# Tuning a nanobody against an endospore appendage protein

The target is an endospore appendages core domain-containing protein from Bacillaceae, possibly just one domain of it.

Target sequence: MASCSDCFDCFNTDTTVSCDFVKDKVCVGWSMPQGVNQDIYVTSGVNVFSSGFVAYDSGAAEFISVTFYNDGTQVGTPLIVYAGGSVSFTATNFTRIEVTVPDSEEGDISSGLVCLTPRYQVNCDAV

The binder is a 113-residue nanobody (VHH), numbered sequentially rather than by an antibody scheme.

Starting design: DVQLQASGGGSVQAGGSLRLSCVASQNINDFIVLGWYRQVPGSQRERVALIYGENTDYAGSVEGRFTISRDNAKNSIYLQMNNLKPEDSAVYYCRAWNTKSYWGQGTQVTVSS

Folding the sequences together gives this model.
Amino acid sequence: MASCSDCFDCFNTDTTVSCDFVKDKVCVGWSMPQGVNQDIYVTSGVNVFSSGFVAYDSGAAEFISVTFYNDGTQVGTPLIVYAGGSVSFTATNFTRIEVTVPDSEEGDISSGLVCLTPRYQVNCDAV
Amino acid sequence: DVQLQASGGGSVQAGGSLRLSCVASQNINDFIVLGWYRQVPGSQRERVALIYGENTDYAGSVEGRFTISRDNAKNSIYLQMNNLKPEDSAVYYCRAWNTKSYWGQGTQVTVSS
Repeated sequence: MASCSDCFDCFNTDTTVSCDFVKDKVCVGWSMPQGVNQDIYVTSGVNVFSSGFVAYDSGAAEFISVTFYNDGTQVGTPLIVYAGGSVSFTATNFTRIEVTVPDSEEGDISSGLVCLTPRYQVNCDAV
Repeated sequence: DVQLQASGGGSVQAGGSLRLSCVASQNINDFIVLGWYRQVPGSQRERVALIYGENTDYAGSVEGRFTISRDNAKNSIYLQMNNLKPEDSAVYYCRAWNTKSYWGQGTQVTVSS
């Protein structure tokens, strides 16, 4: 084995601790009346980290808010998605994503899309 | 029910400053988004500034001149308006949002050239 003062790149990639992540893609439409909040993504028994986006496609409300929670505890700050727009995110350590649609016109339905790549760690094996 | 009490409006010459205040009847941490809107008669109400968590958004026409802030201990939000222009003349409304919208009664700002 060659001598190396910086071992990060001196070896091939087969000699480290292997950690696996479950990687998913989730895209789903969300739809809810004005004046409610609702979870648009929920995990069971795992905390995830994920990149993704939330789109607000139709509705009379000027914007919606998107909040990440670890159970009952808010993670980070809310996102605001203006009507007709979308906001991307990278968030960690959450179990659910909640959309809040403020009051607007009576009978209004807000709708859009959420897509994310949720990931959670499985046990690491020392090989 | 939630009440929002806006104040601090008045008349000022162009280039001047005003600070608007809005006091809520309940803890402002109960709301997701707080903000200021303004309306000129005959036009629709337009967003001026929002504050949500540690983030702020401004309309392009006021960015760099206006600053939204809040004081959770006083249940208040503020709009510091600097370098005022005649086109800033309007009735300014504070708003608090969660599943319901709550509006203040408005405060008139008049900027003369």

The site combines exposed hydrophobic and aromatic residues on the target's strands (F63, I80, Y82) with loops bearing prolines (P78, P102) and acids (E62, D103). The nanobody meets it with all three CDRs and framework residues Y37 and R47.

Every structure and outcome here is a computed prediction, plausible perhaps, but never measured. Each step mutates the baseline, the best design so far, and is compared with it.

## Step 1: I32L/L50I/S101M

Q: What comes of swapping leucine and isoleucine in CDR1 and CDR2, with a methionine added to CDR3?

A: I32L/L50I/S101M is inferior by the score. Binder residue 32 keeps its contact with target T100 but loses P78. Residue 50, which lay against target F63 and Y82, now only grazes Y82, and M101 remains peripheral. Binder R47 gains a hydrogen bond to Y82, but moving the side-chain branch points probably costs more in fit. The starting design stays.

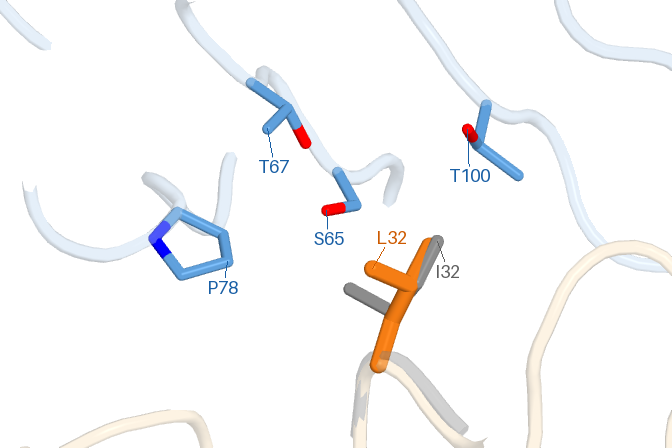
I32L near target S65, T67, P78 and T100, with the old side chain gray, the new one orange and target residues blue. Only one of the repeated predictions is pictured each time, with dashes for its possible hydrogen bonds; the text counts only contacts that most of the models share.

## Step 2: Y52V/G53Q/R95E

Q: How does the design take a reshaped CDR2 and a charge reversal in CDR3?

A: By the score, Y52V/G53Q/R95E is far inferior, and the model cannot place it reliably. The mutations remove the ring resting on target P78 and I80, enlarge a glycine beside target T77, and put an acid near target E62. Lost packing, crowding and repulsion could all contribute.

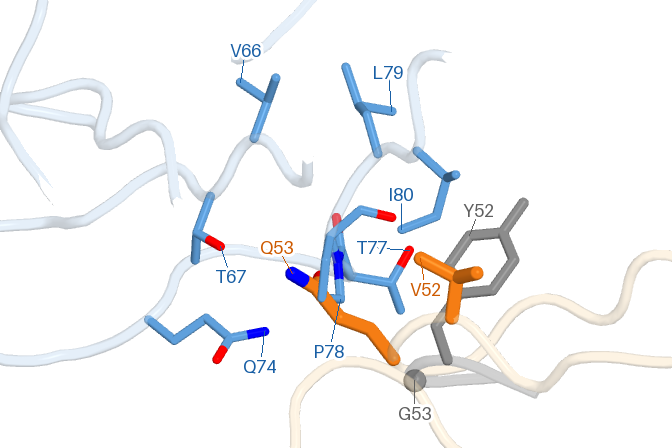
Y52V and G53Q laid onto the earlier design's pose, near target T77, P78, L79 and I80.

## Step 3: Y52K/W97F/S101V

Q: What about lysine in CDR2, with a smaller ring and a valine in CDR3?

A: Y52K/W97F/S101V proves far inferior by the score, with no trustworthy pose. Binder Y52 covered target P78 and I80, a nonpolar surface that seems a poor home for lysine's charge. W97 lay against target F63 and P102, while S101 hardly made contact. The three effects cannot be separated.

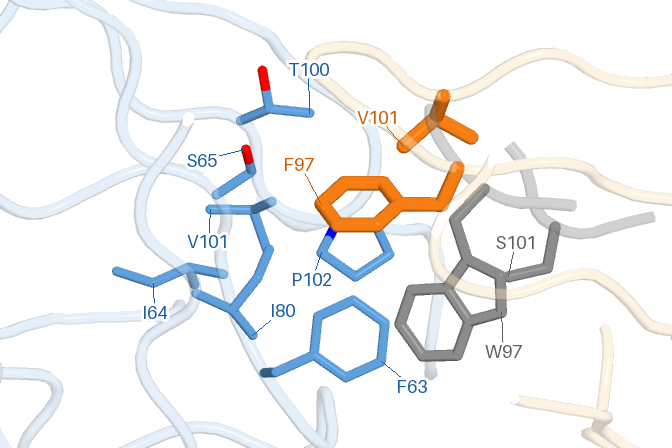
W97F and S101V near target F63, S65, T100 and P102.

## Step 4: N55Y/D57T/K100L

Q: How do two new CDR2 side chains and a leucine in CDR3 fare?

A: The score makes N55Y/D57T/K100L far inferior, and its placement is uncertain. Binder N55 and D57 hydrogen-bonded to target T77 and Y82, and K100 rested against the acidic target D103. Replacing three well-matched polar groups together may be too disruptive.

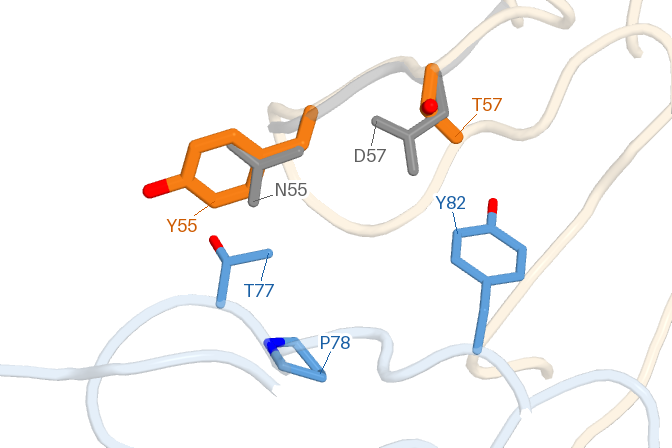
N55Y and D57T beside target T77, P78 and Y82.

## Step 5: E54D/T99K/S101D

Q: What follows from a shorter acid in CDR2 and two new charges in CDR3?

A: E54D/T99K/S101D is superior by the score and becomes the baseline. Binder K99 lies against target N37 and T100, whereas threonine touched G35 and V36 and made a backbone hydrogen bond with D103. D54 gives up the contact with target T77, and D101 stays marginal. Binder R95 now rests on target F63 and forms a salt bridge with E62.

Elsewhere, binder I32 loses target T100, L50 loses F63, and N55 loses its bond to T77. Better seating of R95 may outweigh these losses, but no single mutation can take the credit.

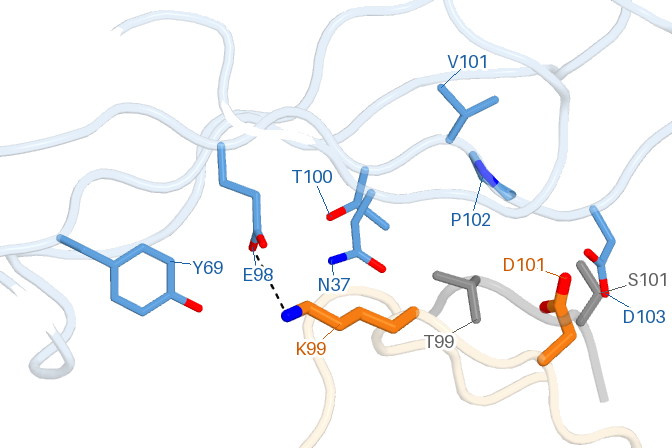
T99K and S101D near target N37, T100, P102 and D103.

## Step 6: D101F

Q: What does an aromatic ring do at position 101 of CDR3?

A: D101F is far inferior by the score and yields no dependable pose. The aspartate only brushed target P102 and D103, so lost contacts do not explain this. A bulky hydrophobe may suit this acidic target loop poorly, or may disturb CDR3 itself.

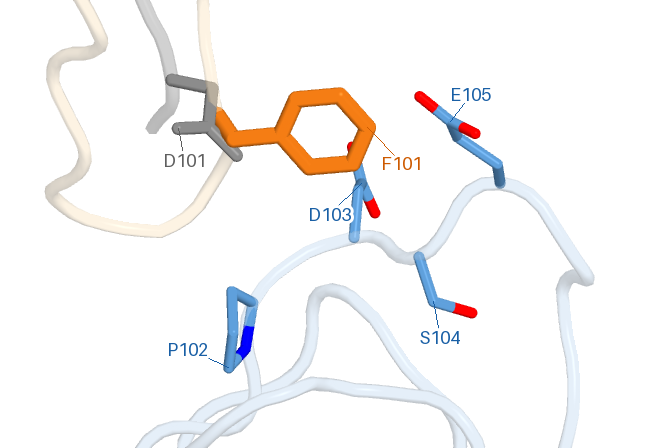
D101F near target P102, D103, S104 and E105.

## Step 7: R95S

Q: What happens when arginine shrinks to serine at the base of CDR3?

A: R95S comes out far inferior by the score. Arginine paired its charge with target E62 and lay against F63, while serine makes no lasting contact. Binder Y37 also stops packing against E62, suggesting that the arginine helps organize this corner.

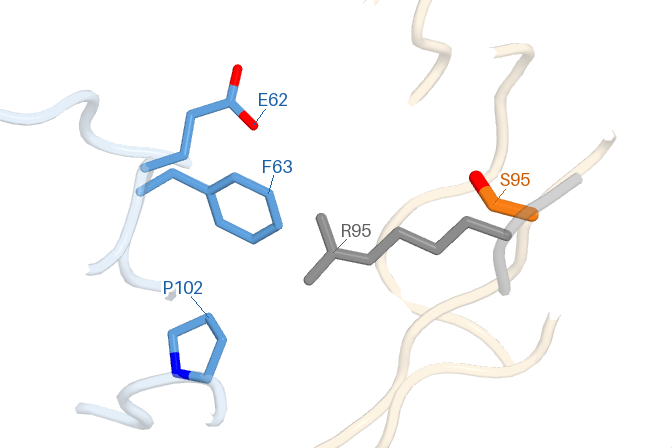
R95S near target E62, F63 and P102.

## Step 8: I32H

Q: How does histidine compare with isoleucine in CDR1?

A: By the score, I32H is inferior. Histidine keeps the contact with target P78 and adds a hydrogen bond to target S65, so the contacts alone do not explain the drop. Shielding a polar ring from water may cost more than the new bond returns.

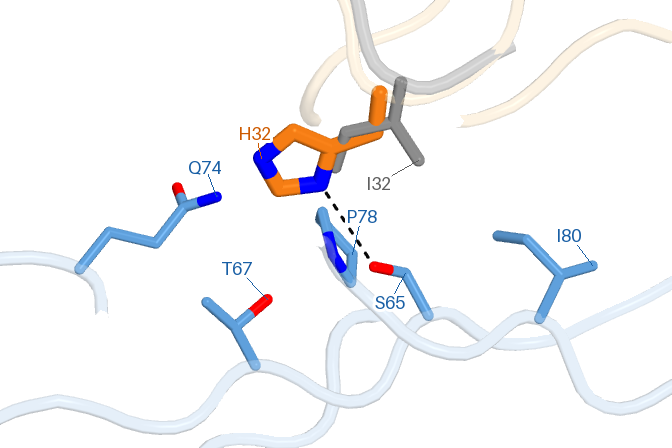
I32H near target S65, T67, P78 and I80.

## Step 9: R95M

Q: What if CDR3 position 95 is long but uncharged?

A: R95M is far inferior by the score. Methionine holds neither target E62 nor F63, and binder D101 now sits close to the like-charged target D103. Length alone apparently cannot replace arginine's charged tip.

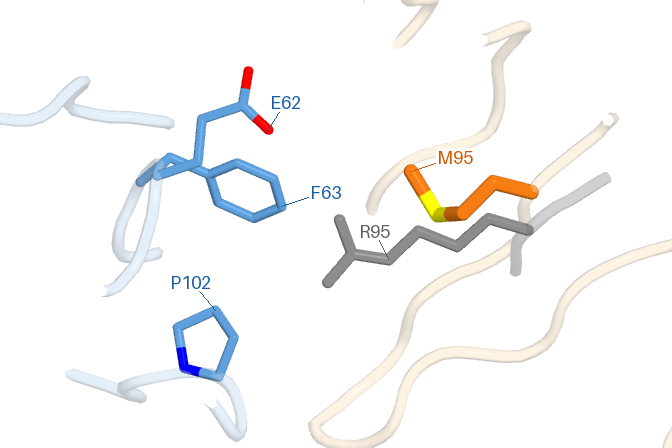
R95M near target E62, F63 and P102.

## Step 10: L50N

Q: How does a polar side chain fare at the start of CDR2?

A: L50N is about level by the score, so the baseline keeps leucine. Packing against target Y82 gives way to a hydrogen bond with it, and binder R47 gains packing against target E62. Tyrosine offers both a ring and a hydroxyl, which may be why either partner serves.

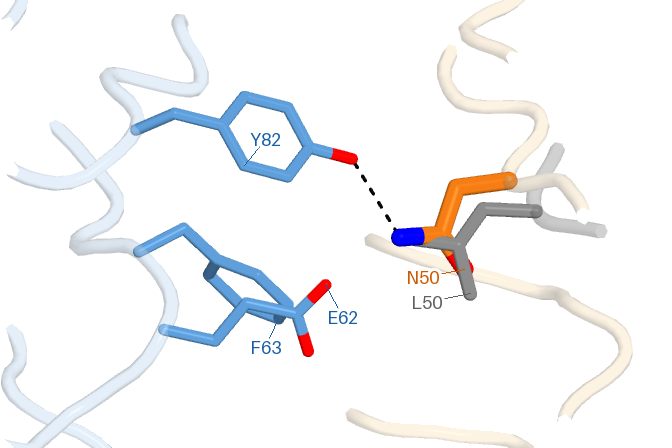
L50N near target E62, F63 and Y82.

## Step 11: Y52F/D57E/D101E

Q: What do three conservative mutations across CDR2 and CDR3 add up to?

A: Y52F/D57E/D101E turns out far inferior by the score. Binder F52 still rests on target I80, and E101 remains marginal. The visible loss is at binder 57, where glutamate touches target Y82 without aspartate's hydrogen bond. The extra carbon may misplace the carboxylate, though that mutation is not tested alone.

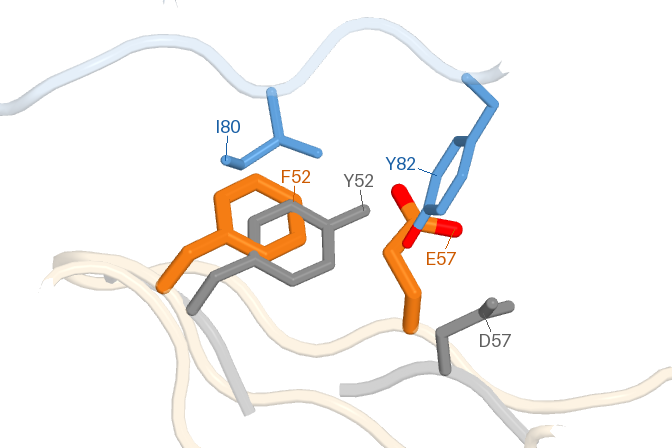
Y52F and D57E beside target I80 and Y82.

## Step 12: Y52V

Q: What does valine at CDR2 position 52 do by itself?

A: Y52V is inferior by the score. Valine still touches target I80, but presumably covers less of it than tyrosine's ring. The milder drop suggests that the other mutations contributed in step 2, although the baseline has since changed.

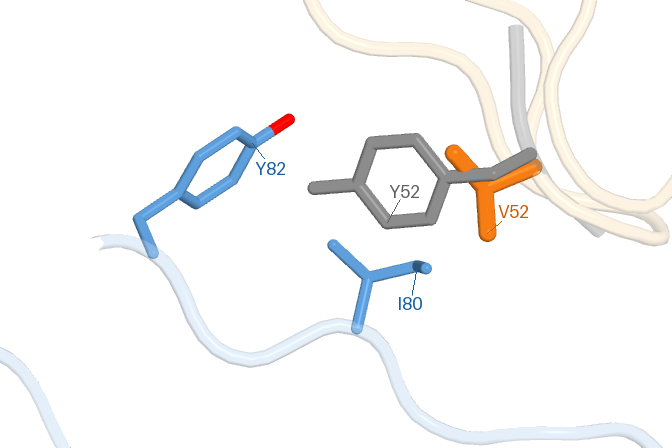
Y52V beside target I80 and Y82.

## Step 13: R95Y

Q: How does an aromatic residue compare with arginine at CDR3 position 95?

A: The score rates R95Y inferior, though less severely than serine or methionine. Tyrosine loses the salt bridge to target E62 and only grazes F63, while binder D101 again approaches target D103. The ring may fill some of the space, but all three replacements point to a need for the charge.

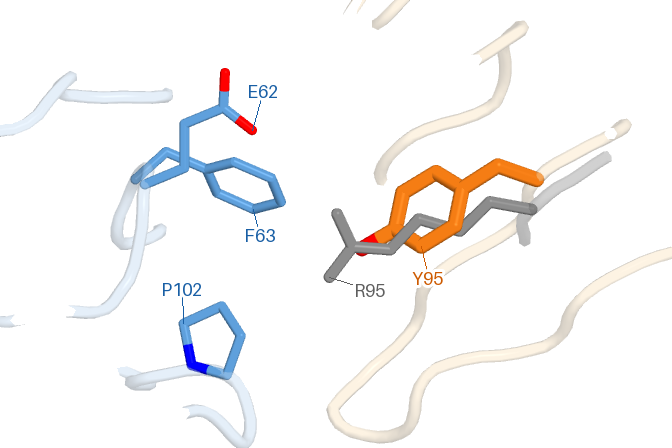
R95Y near target E62, F63 and P102.

## Step 14: W97V

Q: What happens when the tryptophan in CDR3 becomes valine?

A: W97V is superior by the score and is carried forward. Tryptophan touched target F63, S65, T100 and P102, whereas valine keeps only F63 and P102. The pose shifts: binder I32 regains target T100, L50 regains F63, and Y52 reaches L79, while V33 loses I80. A compact side chain seems to let CDR1 and CDR2 settle better.

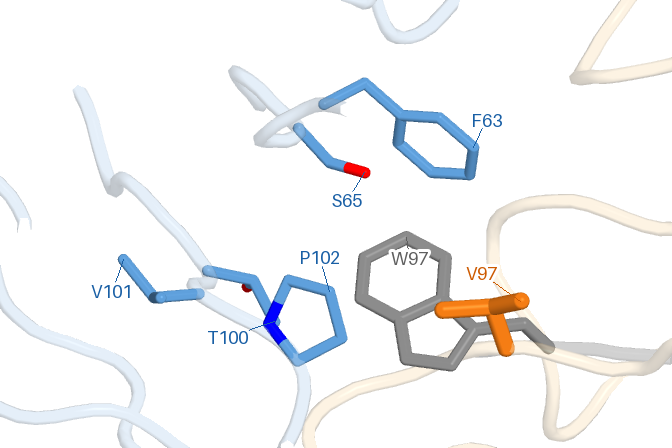
W97V near target F63, S65, T100 and P102.

## Step 15: V33F/Y52R/N55M

Q: How do a ring in CDR1 and two long side chains in CDR2 fare?

A: By the score, V33F/Y52R/N55M is far inferior, and no reliable pose emerges. Phenylalanine may crowd target F63, where binder V33 rested. Arginine brings charge to the nonpolar target L79 and I80. Methionine cannot reproduce the hydrogen bonds that binder N55 makes in this baseline, to target T77 and the P78 backbone. Any of these could be responsible.

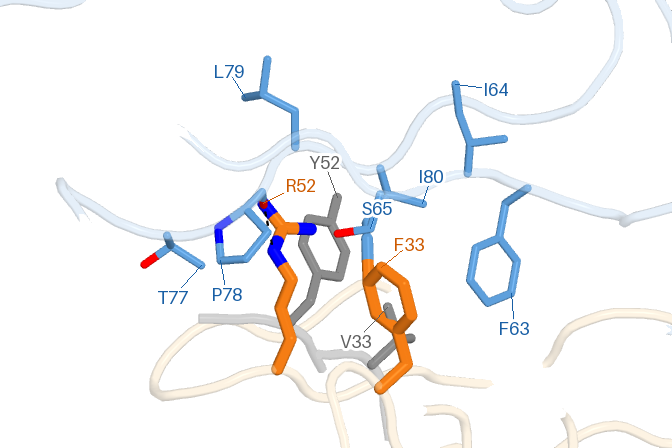
Y52R and V33F near target F63, S65, L79 and I80.

## Step 16: G53N

Q: What comes of giving CDR2's glycine a side chain?

A: G53N is far inferior by the score. Glycine hardly touched the target, while asparagine packs against T77 and hydrogen-bonds to the P78 backbone. Binder V33 and D101 also gain contacts, with target I80 and D103 respectively. However, binder I32 loses target T100, Y52 loses L79, and D54 loses a backbone hydrogen bond to T77. The turn may need glycine's small size or flexibility to position its neighbors.

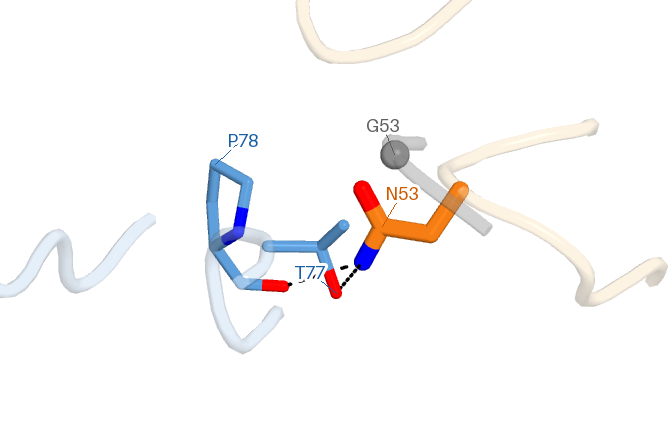
G53N beside target T77 and P78.

## Step 17: V33R/D54T/D101H

Q: What results from adding arginine to CDR1 and replacing an aspartate in each of the other CDRs?

A: V33R/D54T/D101H is far inferior by the score, with no credible placement. Arginine puts a large charged group where valine met target F63, a plausible culprit. But the mutations also alter binder 54, by target T77, and 101, by target D103, so the cause stays open.

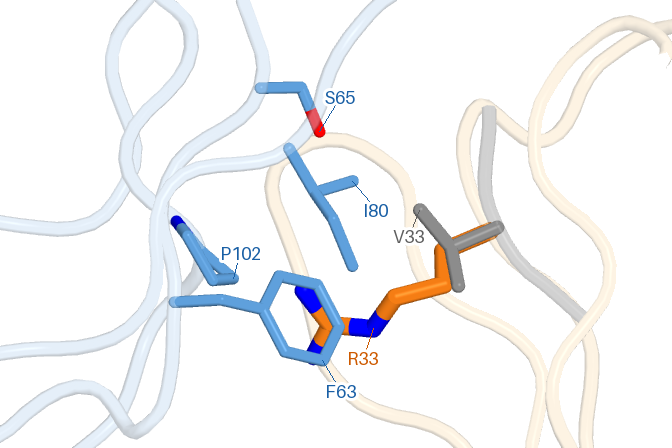
V33R laid onto the earlier design's pose, near target F63, S65, I80 and P102.

## The best design

The best design comes from step 14 and carries E54D/W97V/T99K/S101D. It is far superior to the start by the score, and its predicted interface is confident.

Final design: DVQLQASGGGSVQAGGSLRLSCVASQNINDFIVLGWYRQVPGSQRERVALIYGDNTDYAGSVEGRFTISRDNAKNSIYLQMNNLKPEDSAVYYCRAVNKKDYWGQGTQVTVSS

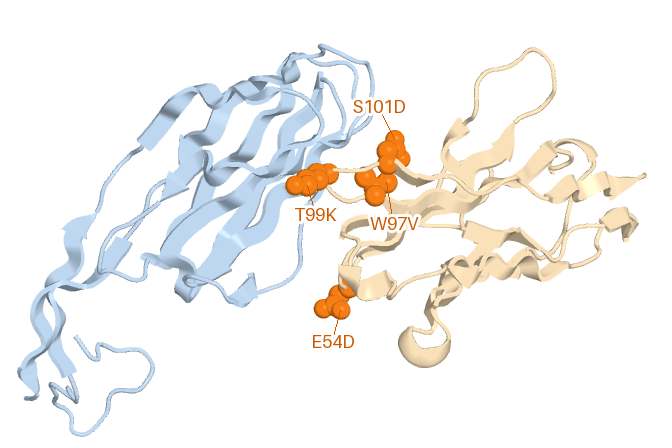
The final complex, with the target pale blue, the binder pale orange and the side chains that differ from the start as orange spheres.

## What this target wants

The predictions favor an arginine at binder 95, pairing with target E62 and resting on F63. Framework residues Y37 and R47 also engage E62, though neither is varied here.

On the nonpolar surface, they favor compact hydrophobes: binder V33, L50 and V97 around target F63, and I32 against target P78 and T100. Valine is preferred to tryptophan at 97, while asparagine does about as well as leucine at 50 in the baseline tested. Binder 52 does better with tyrosine than valine, and in the best design it covers target L79 and I80.

At the polar edges, the favored design keeps binder G53, with D54 and N55 hydrogen-bonded to target T77, and D57 to Y82. Binder K99 touches target G35 and V36 and makes a backbone hydrogen bond with D103. Support for 54, 55, 57 and 99 comes only from combined mutations.

The predictions argue against removing the charge at binder 95, or placing histidine at 32, asparagine at 53 or phenylalanine at 101. Large or positively charged replacements at 33, and positive charges at 52, are also suspect, though tested only in combination. An extra hydrogen bond is not enough here: what the predictions seem to reward is a fit that seats all three loops together.